# Side-chain swaps in a minibinder against an Actinomycetes sulfurtransferase

The target was a sulfurtransferase from Actinomycetes, possibly one domain of it: MVSALPAEPPRRRARFASVDALLADARRQLVRVTPHQAAHRVRAGAVLVDIRPQWQREADGVVPGALHVDRNHLEWRLHPESGASLPQATWDAEWIVLCTEGYTSSLAAAALRSLGLDATDVVGGIHAWRAAGLPVSTLPIADVSGAGETVVP

The starting minibinder: GKSKEEIFEEEKNLAIKTLIYVAKEFSKRKGSKDLLVEKSTLEAYVRLVLSLAKDNPYYTLDKAYEDVLKGVKEYAKENGVKMKIIN

Predicted complex (target, then binder):
């Protein structure tokens, strides 16, 4: 019988045992939407927010009418009291977050809800959006250099 | 054109097809031979299908679950894989 084994080094204390558990917890806070439901809600006034970096938008295209906000700036751009908010960032705004495959967007949407914002995300991201037959356009040519703000036309 | 029932069936089938697409991509990422369906994905598509029948009070949430799951199970059977719902 083994009576003394070397102790494993202690892990940092963690709220979640895995990335899957972290993601599942984030999603319990959300009523996630399909691409079709997202498109419907955008027509009714919700704001679709594409958080992908430029190279992903160039590769996979963009949803017409989506607001682009880099993931790195998201919370500050959407929180009305951050001091860096966008004109669209009001407390009654309904945010629908879009990424490539619907993983990062779930974490982002959960963070926004922790700030008191009305947020969810799109199941399957832009890949599912395209698979559903919904409009995707080529990223407008960024012939102009130094554009810091984007509104997808 | 098409009757309201035909439009509903077409839209429902598209929803199920898209759900299967999402499940297949997730299963590939996990390296699974089974068709893995995330619970949050299933719930979103069931809500979509339910909303497609908004004017039919006899089309319940339970019926939407049944129809969506039947479509996914038929796909899995036709393709020789097992369907598993995971959290």
């Amino acid at each position: 019988m083994v009576s003394a084994l070397p102790a494993e080094p202690p892990r940092r204390r963690a709220r979640f045992a895995s990335v899957d558990a972290l993601l599942a917890d984030a999603r319990r806070q959300l009523v996630r939407v399909t691409p079709h439901q997202a498109a419907h809600r955008v027509r009714a006034g919700a704001v679709l927010v594409d958080i992908r970096p430029q190279w992903q938008r160039e590769a996979d295209g963009v949803v017409p009418g989506a607001l682009h906000v880099d993931r790195n700036h998201l919370e500050w751009r959407l929180h009305p009291e951050s001091g860096a908010s966008l004109p669209q960032a009001t407390w009654d705004a309904e945010w629908i977050v879009l990424c490539t495959e619907g993983y990062t967007s779930s974490l982002a949407a959960a963070a926004l809800r922790s700030l008191g914002l009305d947020a969810t995300d799109v199941v399957g991201g832009i890949h599912a959006w395209r698979a559903a037959g919904l409009p995707v356009s080529t990223l407008p040519i960024a012939d102009v250099s130094g554009a810091g703000e984007t509104v997808v036309p | 054109g098409k009757s309201k029932e035909e439009i509903f069936e077409e839209e429902k089938n598209l929803a199920i097809k898209t759900l299967i697409y999402v499940a297949k991509e997730f299963s590939k990422r996990k390296g699974s031979k089974d068709l893995l369906v995330e619970k949050s994905t299933l719930e979103a598509y069931v809500r979509l299908v339910l909303s497609l029948a908004k004017d039919n009070p006899y089309y319940t949430l339970d019926k939407a679950y049944e129809d969506v799951l039947k479509g996914v199970k038929e796909y899995a059977k036709e393709n020789g894989v097992k369907m598993k719902i995971i959290n």

All structures, contacts and effects on binding described here were computed by structure prediction, and none was measured at the bench.

## Step 1: V22N

V22, on the binder's first helix, rested against target G124. Against the starting design, our first baseline, V22N likely lost heavily on binding. No reliable binding arrangement emerged, perhaps because a polar amide was costly to bury against glycine.

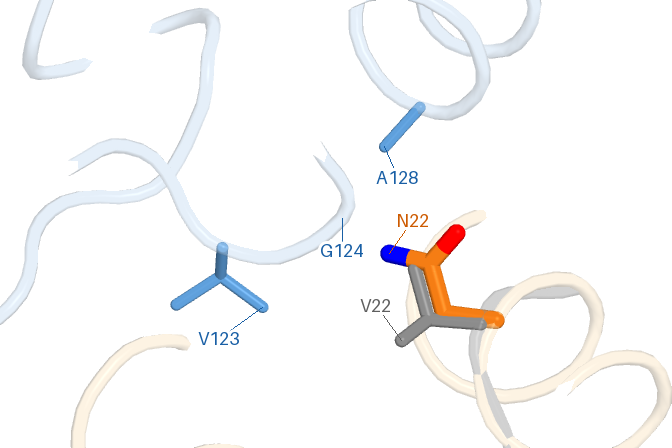
V22N overlaid on the earlier pose, with the old side chain gray, the new one orange and target V123, G124 and A128 blue. Dashes in these pictures mark polar contacts in a single prediction; the description keeps to bonds found in a majority of the models.

## Step 2: R29V

Further along that helix, R29 lay against target Y103. With R29V, we saw much looser predicted binding. The binder could not be placed with confidence, and valine may have been too short to reach the ring.

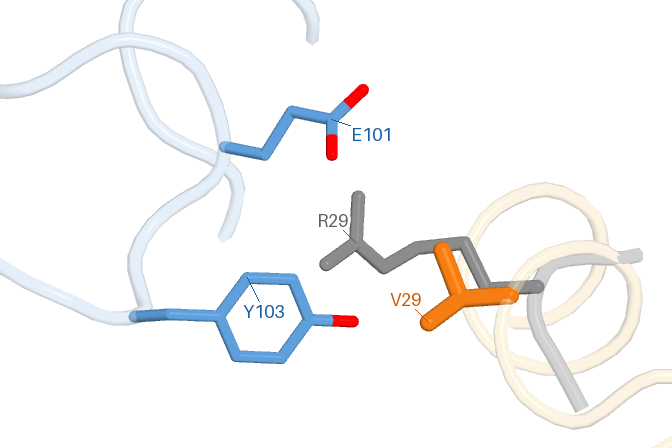
R29V beside target E101 and Y103.

## Step 3: T18I

T18, on the first helix, only grazed target A128, A131 and A132. Computationally, the binder carrying T18I bound less well than the baseline. Isoleucine contacted A132, but binder Y21 lost target A128 and binder L48 lost target H36, suggesting that the extra bulk shifted the fit.

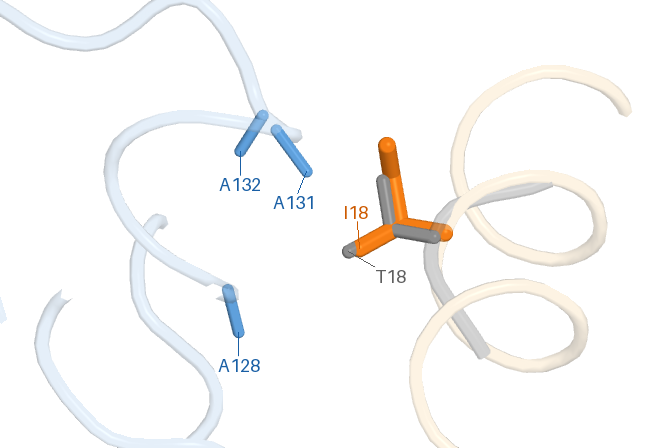
T18I facing target A128, A131 and A132.

## Step 4: T18V and F26Y

These first-helix swaps replaced T18, by the target's alanines, and F26, which leaned on target Y103. The short version for the pair: likely better binding, and both entered the baseline.

V18 settled against target A131 and A132 and Y26 kept Y103, although binder Y21 again lost A128. Valine plausibly offered the alanines a nonpolar surface without isoleucine's length, but either swap could have supplied the gain.

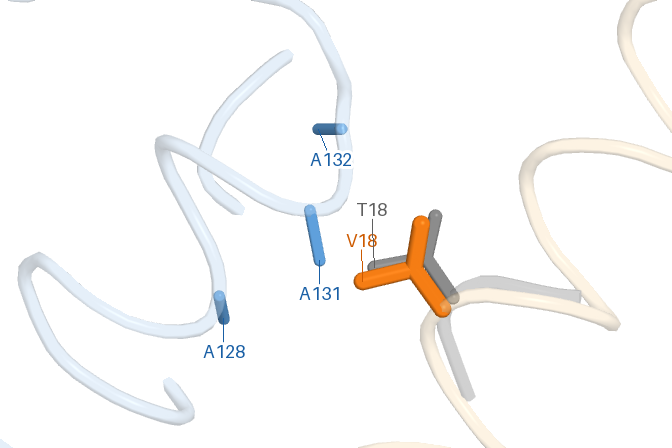
T18V facing target A128, A131 and A132.

## Step 5: E25K and T41R

First-helix E25 sat near the like-charged target E101, and second-helix T41 touched target V123. The takeaway for this pair: predicted binding deteriorated sharply. No convincing complex formed. Reversing the charge looked helpful on paper, so arginine may have crowded V123, but neither swap was tried alone.

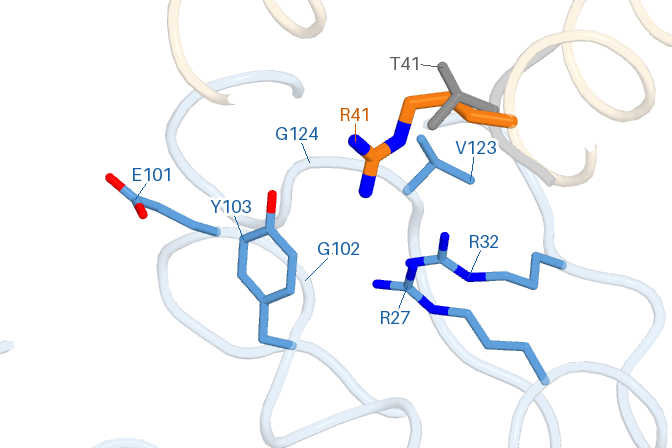
T41R overlaid on the earlier pose, near target R27, R32, E101 and V123.

## Step 6: K30R and A44V

First-helix K30 formed a salt bridge with target D20, while second-helix A44 had a backbone hydrogen bond to target Q37. The computed effect of these swaps on binding was strongly detrimental. The binder's placement became uncertain. Since arginine preserved the charge, crowding by valine seemed the likelier cause, though unproven.

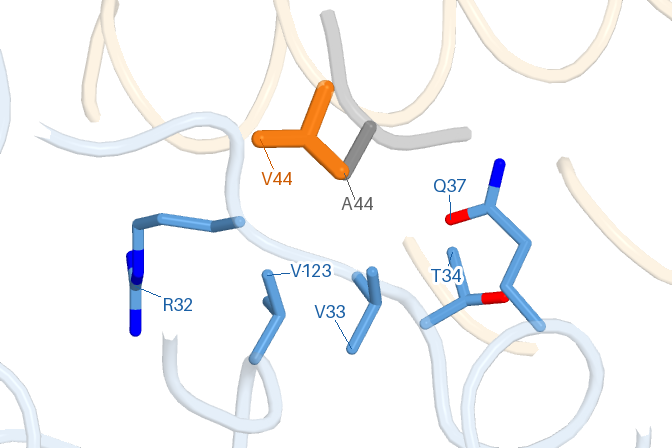
A44V near target R32, V33, T34 and Q37.

## Step 7: S40A and R47Y

On the second helix, S40 hydrogen-bonded to target R32, while R47 bonded to that residue's backbone and lay along target V31. Against the baseline, this pair likely lost on binding by a wide margin. There was no dependable pose to inspect, but disturbing both links to R32 may have unseated the helix.

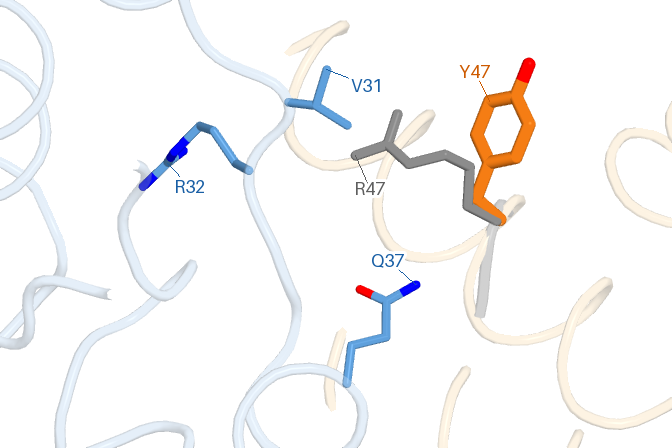
R47Y overlaid on the earlier pose, beside target V31, R32 and Q37.

## Step 8: V18K and E38D

Binder V18 covered target A131 and A132, and E38, on the binder's first strand, formed a salt bridge with target R27. With both swaps in, we saw far looser modelled binding.

The binder adopted a different pose, where K18 had no stable partner and D38 paired with target R77 and touched P87. A charge facing the alanines, a shorter reach toward R27, or both could have disfavored the original arrangement.

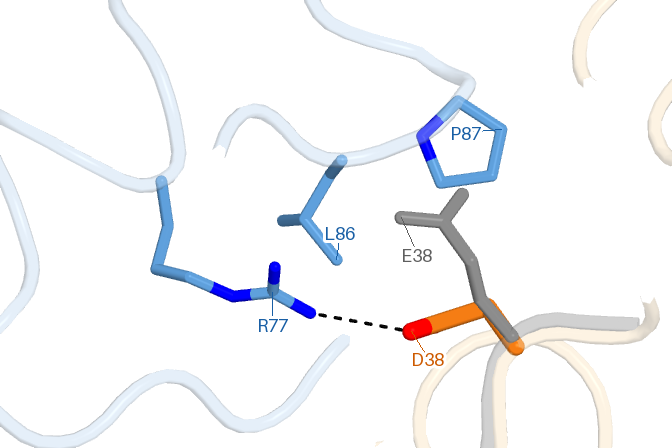
E38D with the old binder overlaid on the new pose, near target R77, L86 and P87.

## Step 9: K30Y

This swap replaced the binder lysine that paired with target D20. Computationally, the K30Y binder compared unfavorably with the baseline. Tyrosine lay against D20 and hydrogen-bonded to it, and binder E38 gained a salt bridge to target R32. Apparently these did not repay the lost charge pair.

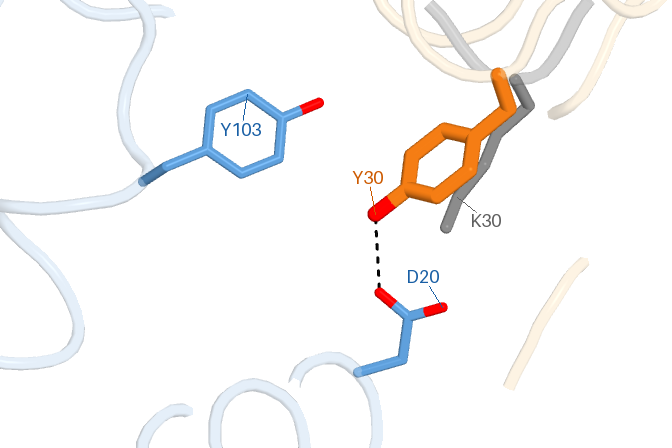
K30Y beside target D20 and Y103.

## Step 10: R29W and S40W

Binder R29 rested on target Y103, and binder S40 hydrogen-bonded to target R32. The short version for the two tryptophans: likely much worse binding. No trustworthy pose appeared. Either ring could have been too bulky, particularly in place of a small serine.

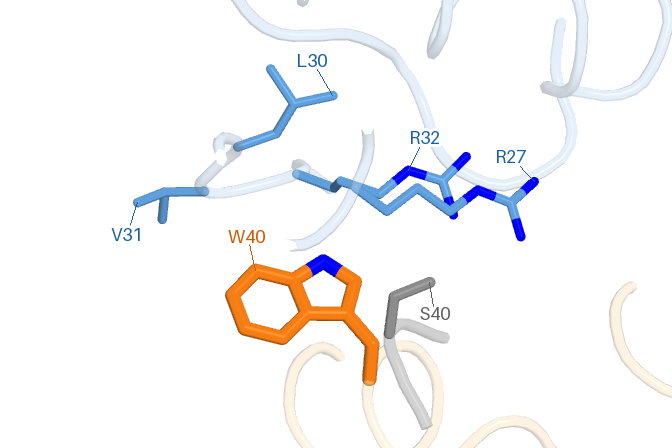
S40W among target R27, L30, V31 and R32.

## Step 11: Y21R and Y45L

First-helix Y21 covered target H127 and A131, and second-helix Y45 met target T34. The takeaway here: predicted binding fell steeply. The complex was too uncertain to read, though losing both aromatic faces probably cost packing on both helices.

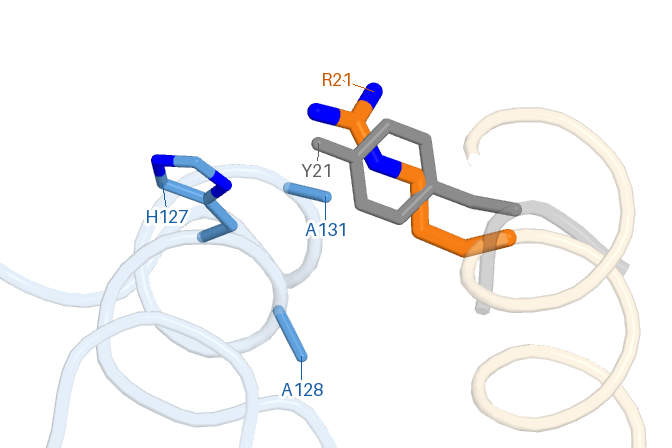
Y21R beside target H127, A128 and A131.

## Step 12: L14F and Y26E

On the first helix, L14 just brushed target A132, and Y26 lay against target Y103. The predicted effect of the pair on binding was favorable, and both were carried forward alongside V18.

F14 made firmer contact with A132, and E26 hydrogen-bonded to Y103. Binder R29 also gained a hydrogen bond to Y103 and binder E38 a salt bridge to target R32, while binder V22 eased off target G124. Longer nonpolar reach and a polar network around Y103 could each have helped, but their shares were not separated.

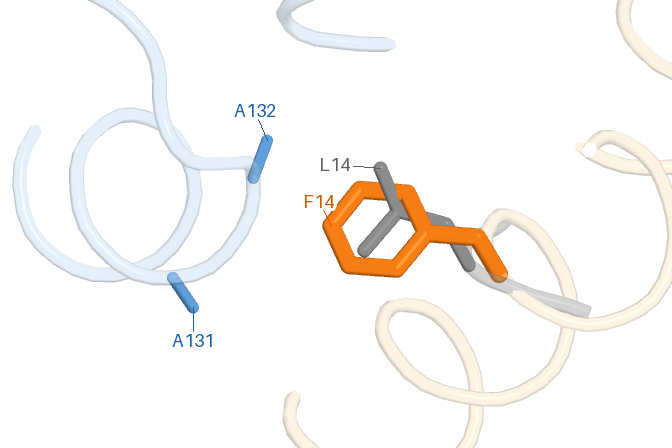
L14F beside target A131 and A132.

## Step 13: L48H

Second-helix L48 sat against target T34, H36 and Q37. Against the baseline, L48H likely won on binding, and it was kept. Histidine retained those neighbors and added a hydrogen bond to T34, although binder A44 lost its backbone bond to Q37. A ring able to both pack and hydrogen-bond probably suited this polar patch better than leucine.

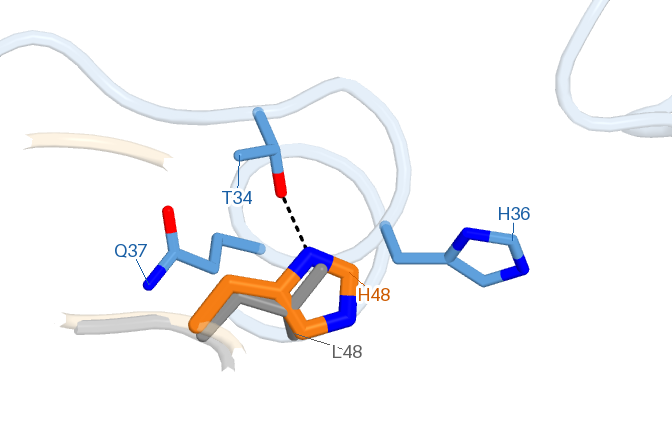
L48H among target T34, H36 and Q37.

## Step 14: Y21W and R29I

Binder Y21 touched target H127 and A131. By now, binder R29 had a salt bridge to target D20 besides its packing and hydrogen bond with Y103. With both swaps, we saw looser predicted binding.

W21 added contact with target A128, and binder E25 no longer sat close to target E101, but I29 kept only the packing against Y103. Losing arginine's polar bonds may have outweighed any benefit.

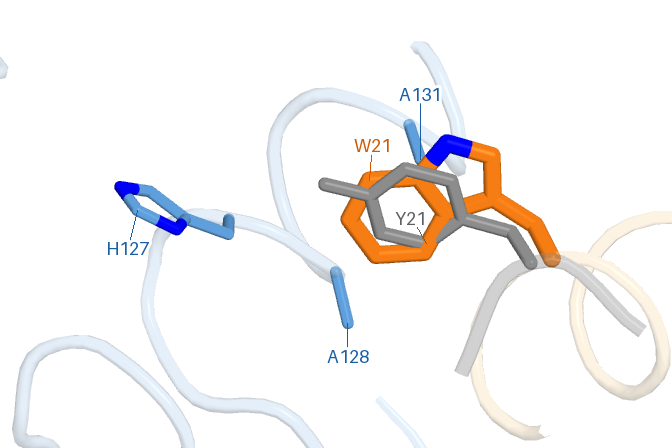
Y21W beside target H127, A128 and A131.

## Step 15: K30Y and R47E

Binder K30 paired with target D20, and binder R47 held target V31 and the R32 backbone. Computationally, this variant bound far less well than the baseline.

Y30 again touched and hydrogen-bonded to D20, while E47 gave up arginine's contacts and merely skimmed target Q37. K30Y alone had cost less on an earlier baseline, so R47E probably added damage. Glutamate is shorter than arginine and cannot normally donate a hydrogen bond.

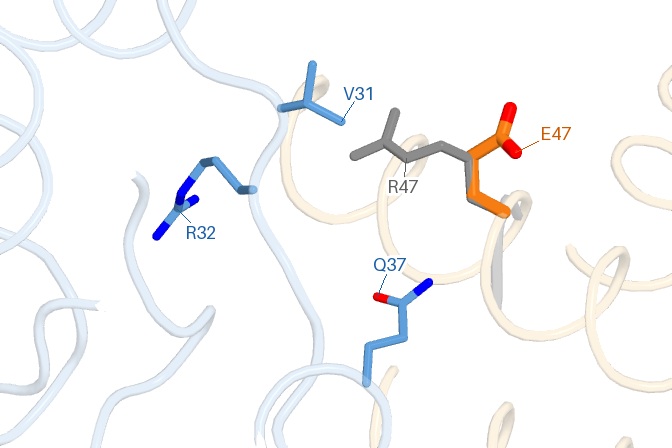
R47E near target V31, R32 and Q37.

## Step 16: F8Y

F8, early in the first helix, had no persistent contact with the target. The short version for F8Y: likely no change in binding, and the baseline kept F8. Tyrosine found no partner either, as expected of a position outside the interface.

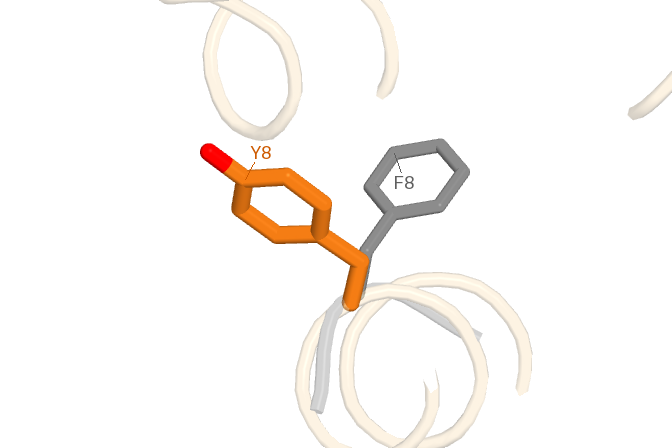
F8Y, with no target residue near enough to draw.

## Step 17: V22K

Binder V22 now only lightly touched target V123, G124 and A128. The takeaway for V22K: predicted binding deteriorated badly. As with asparagine, no credible pose emerged, suggesting that this spot tolerated polar side chains poorly even when valine's contacts were light.

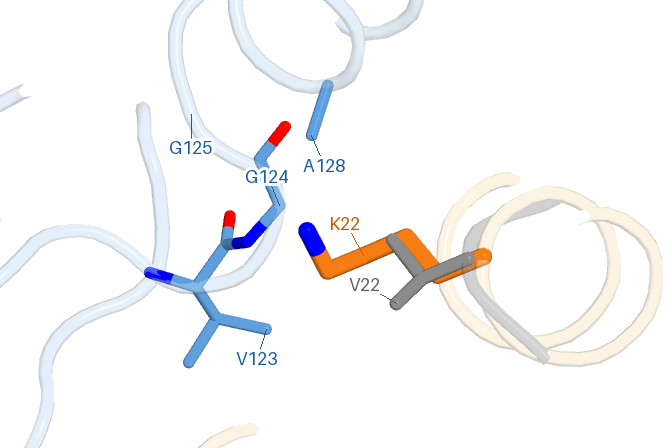
V22K overlaid on the earlier pose, near target V123, G124, G125 and A128.

## The final design: L14F, T18V, F26E and L48H

The best design came from step 13: GKSKEEIFEEEKNFAIKVLIYVAKEESKRKGSKDLLVEKSTLEAYVRHVLSLAKDNPYYTLDKAYEDVLKGVKEYAKENGVKMKIIN

It was predicted to bind far better than the start, with a confidently modelled interface.

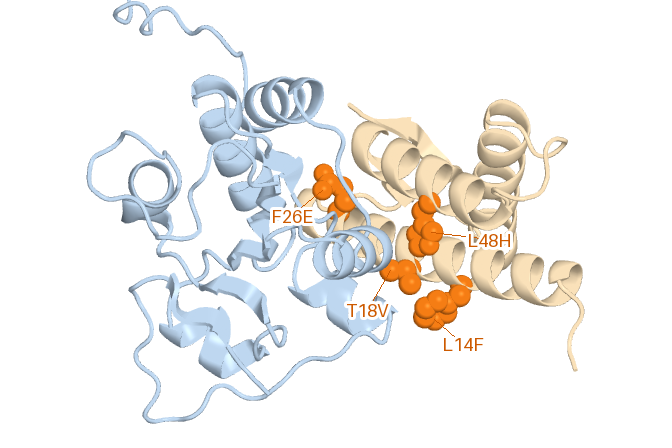
The final complex, with the target pale blue, the binder pale orange and side chains changed from the start as orange spheres.

## What the predictions favored

On the binder's first helix, the predictions favored nonpolar and aromatic side chains facing the target's G124 to A132 stretch: F14, a compact V18, Y21 and V22. Further along, they favored charged partners, with E26 and R29 hydrogen-bonding to target Y103, and R29 and K30 pairing with target D20.

Elsewhere, the favored binder kept acidic E38 against target R27 and R32, small S40 and long R47 bonding to R32, and T41 against target V123. Binder Y45 and H48 covered target T34, with the polar histidine preferred over leucine.

Single swaps argued against polar residues at binder position 22, isoleucine at 18, valine at 29 and tyrosine at 30. Paired swaps, less conclusively, warned against charge at 18, bulk at 40, 41 or 44, shortening E38, replacing R47, and removing the rings at 21 and 45.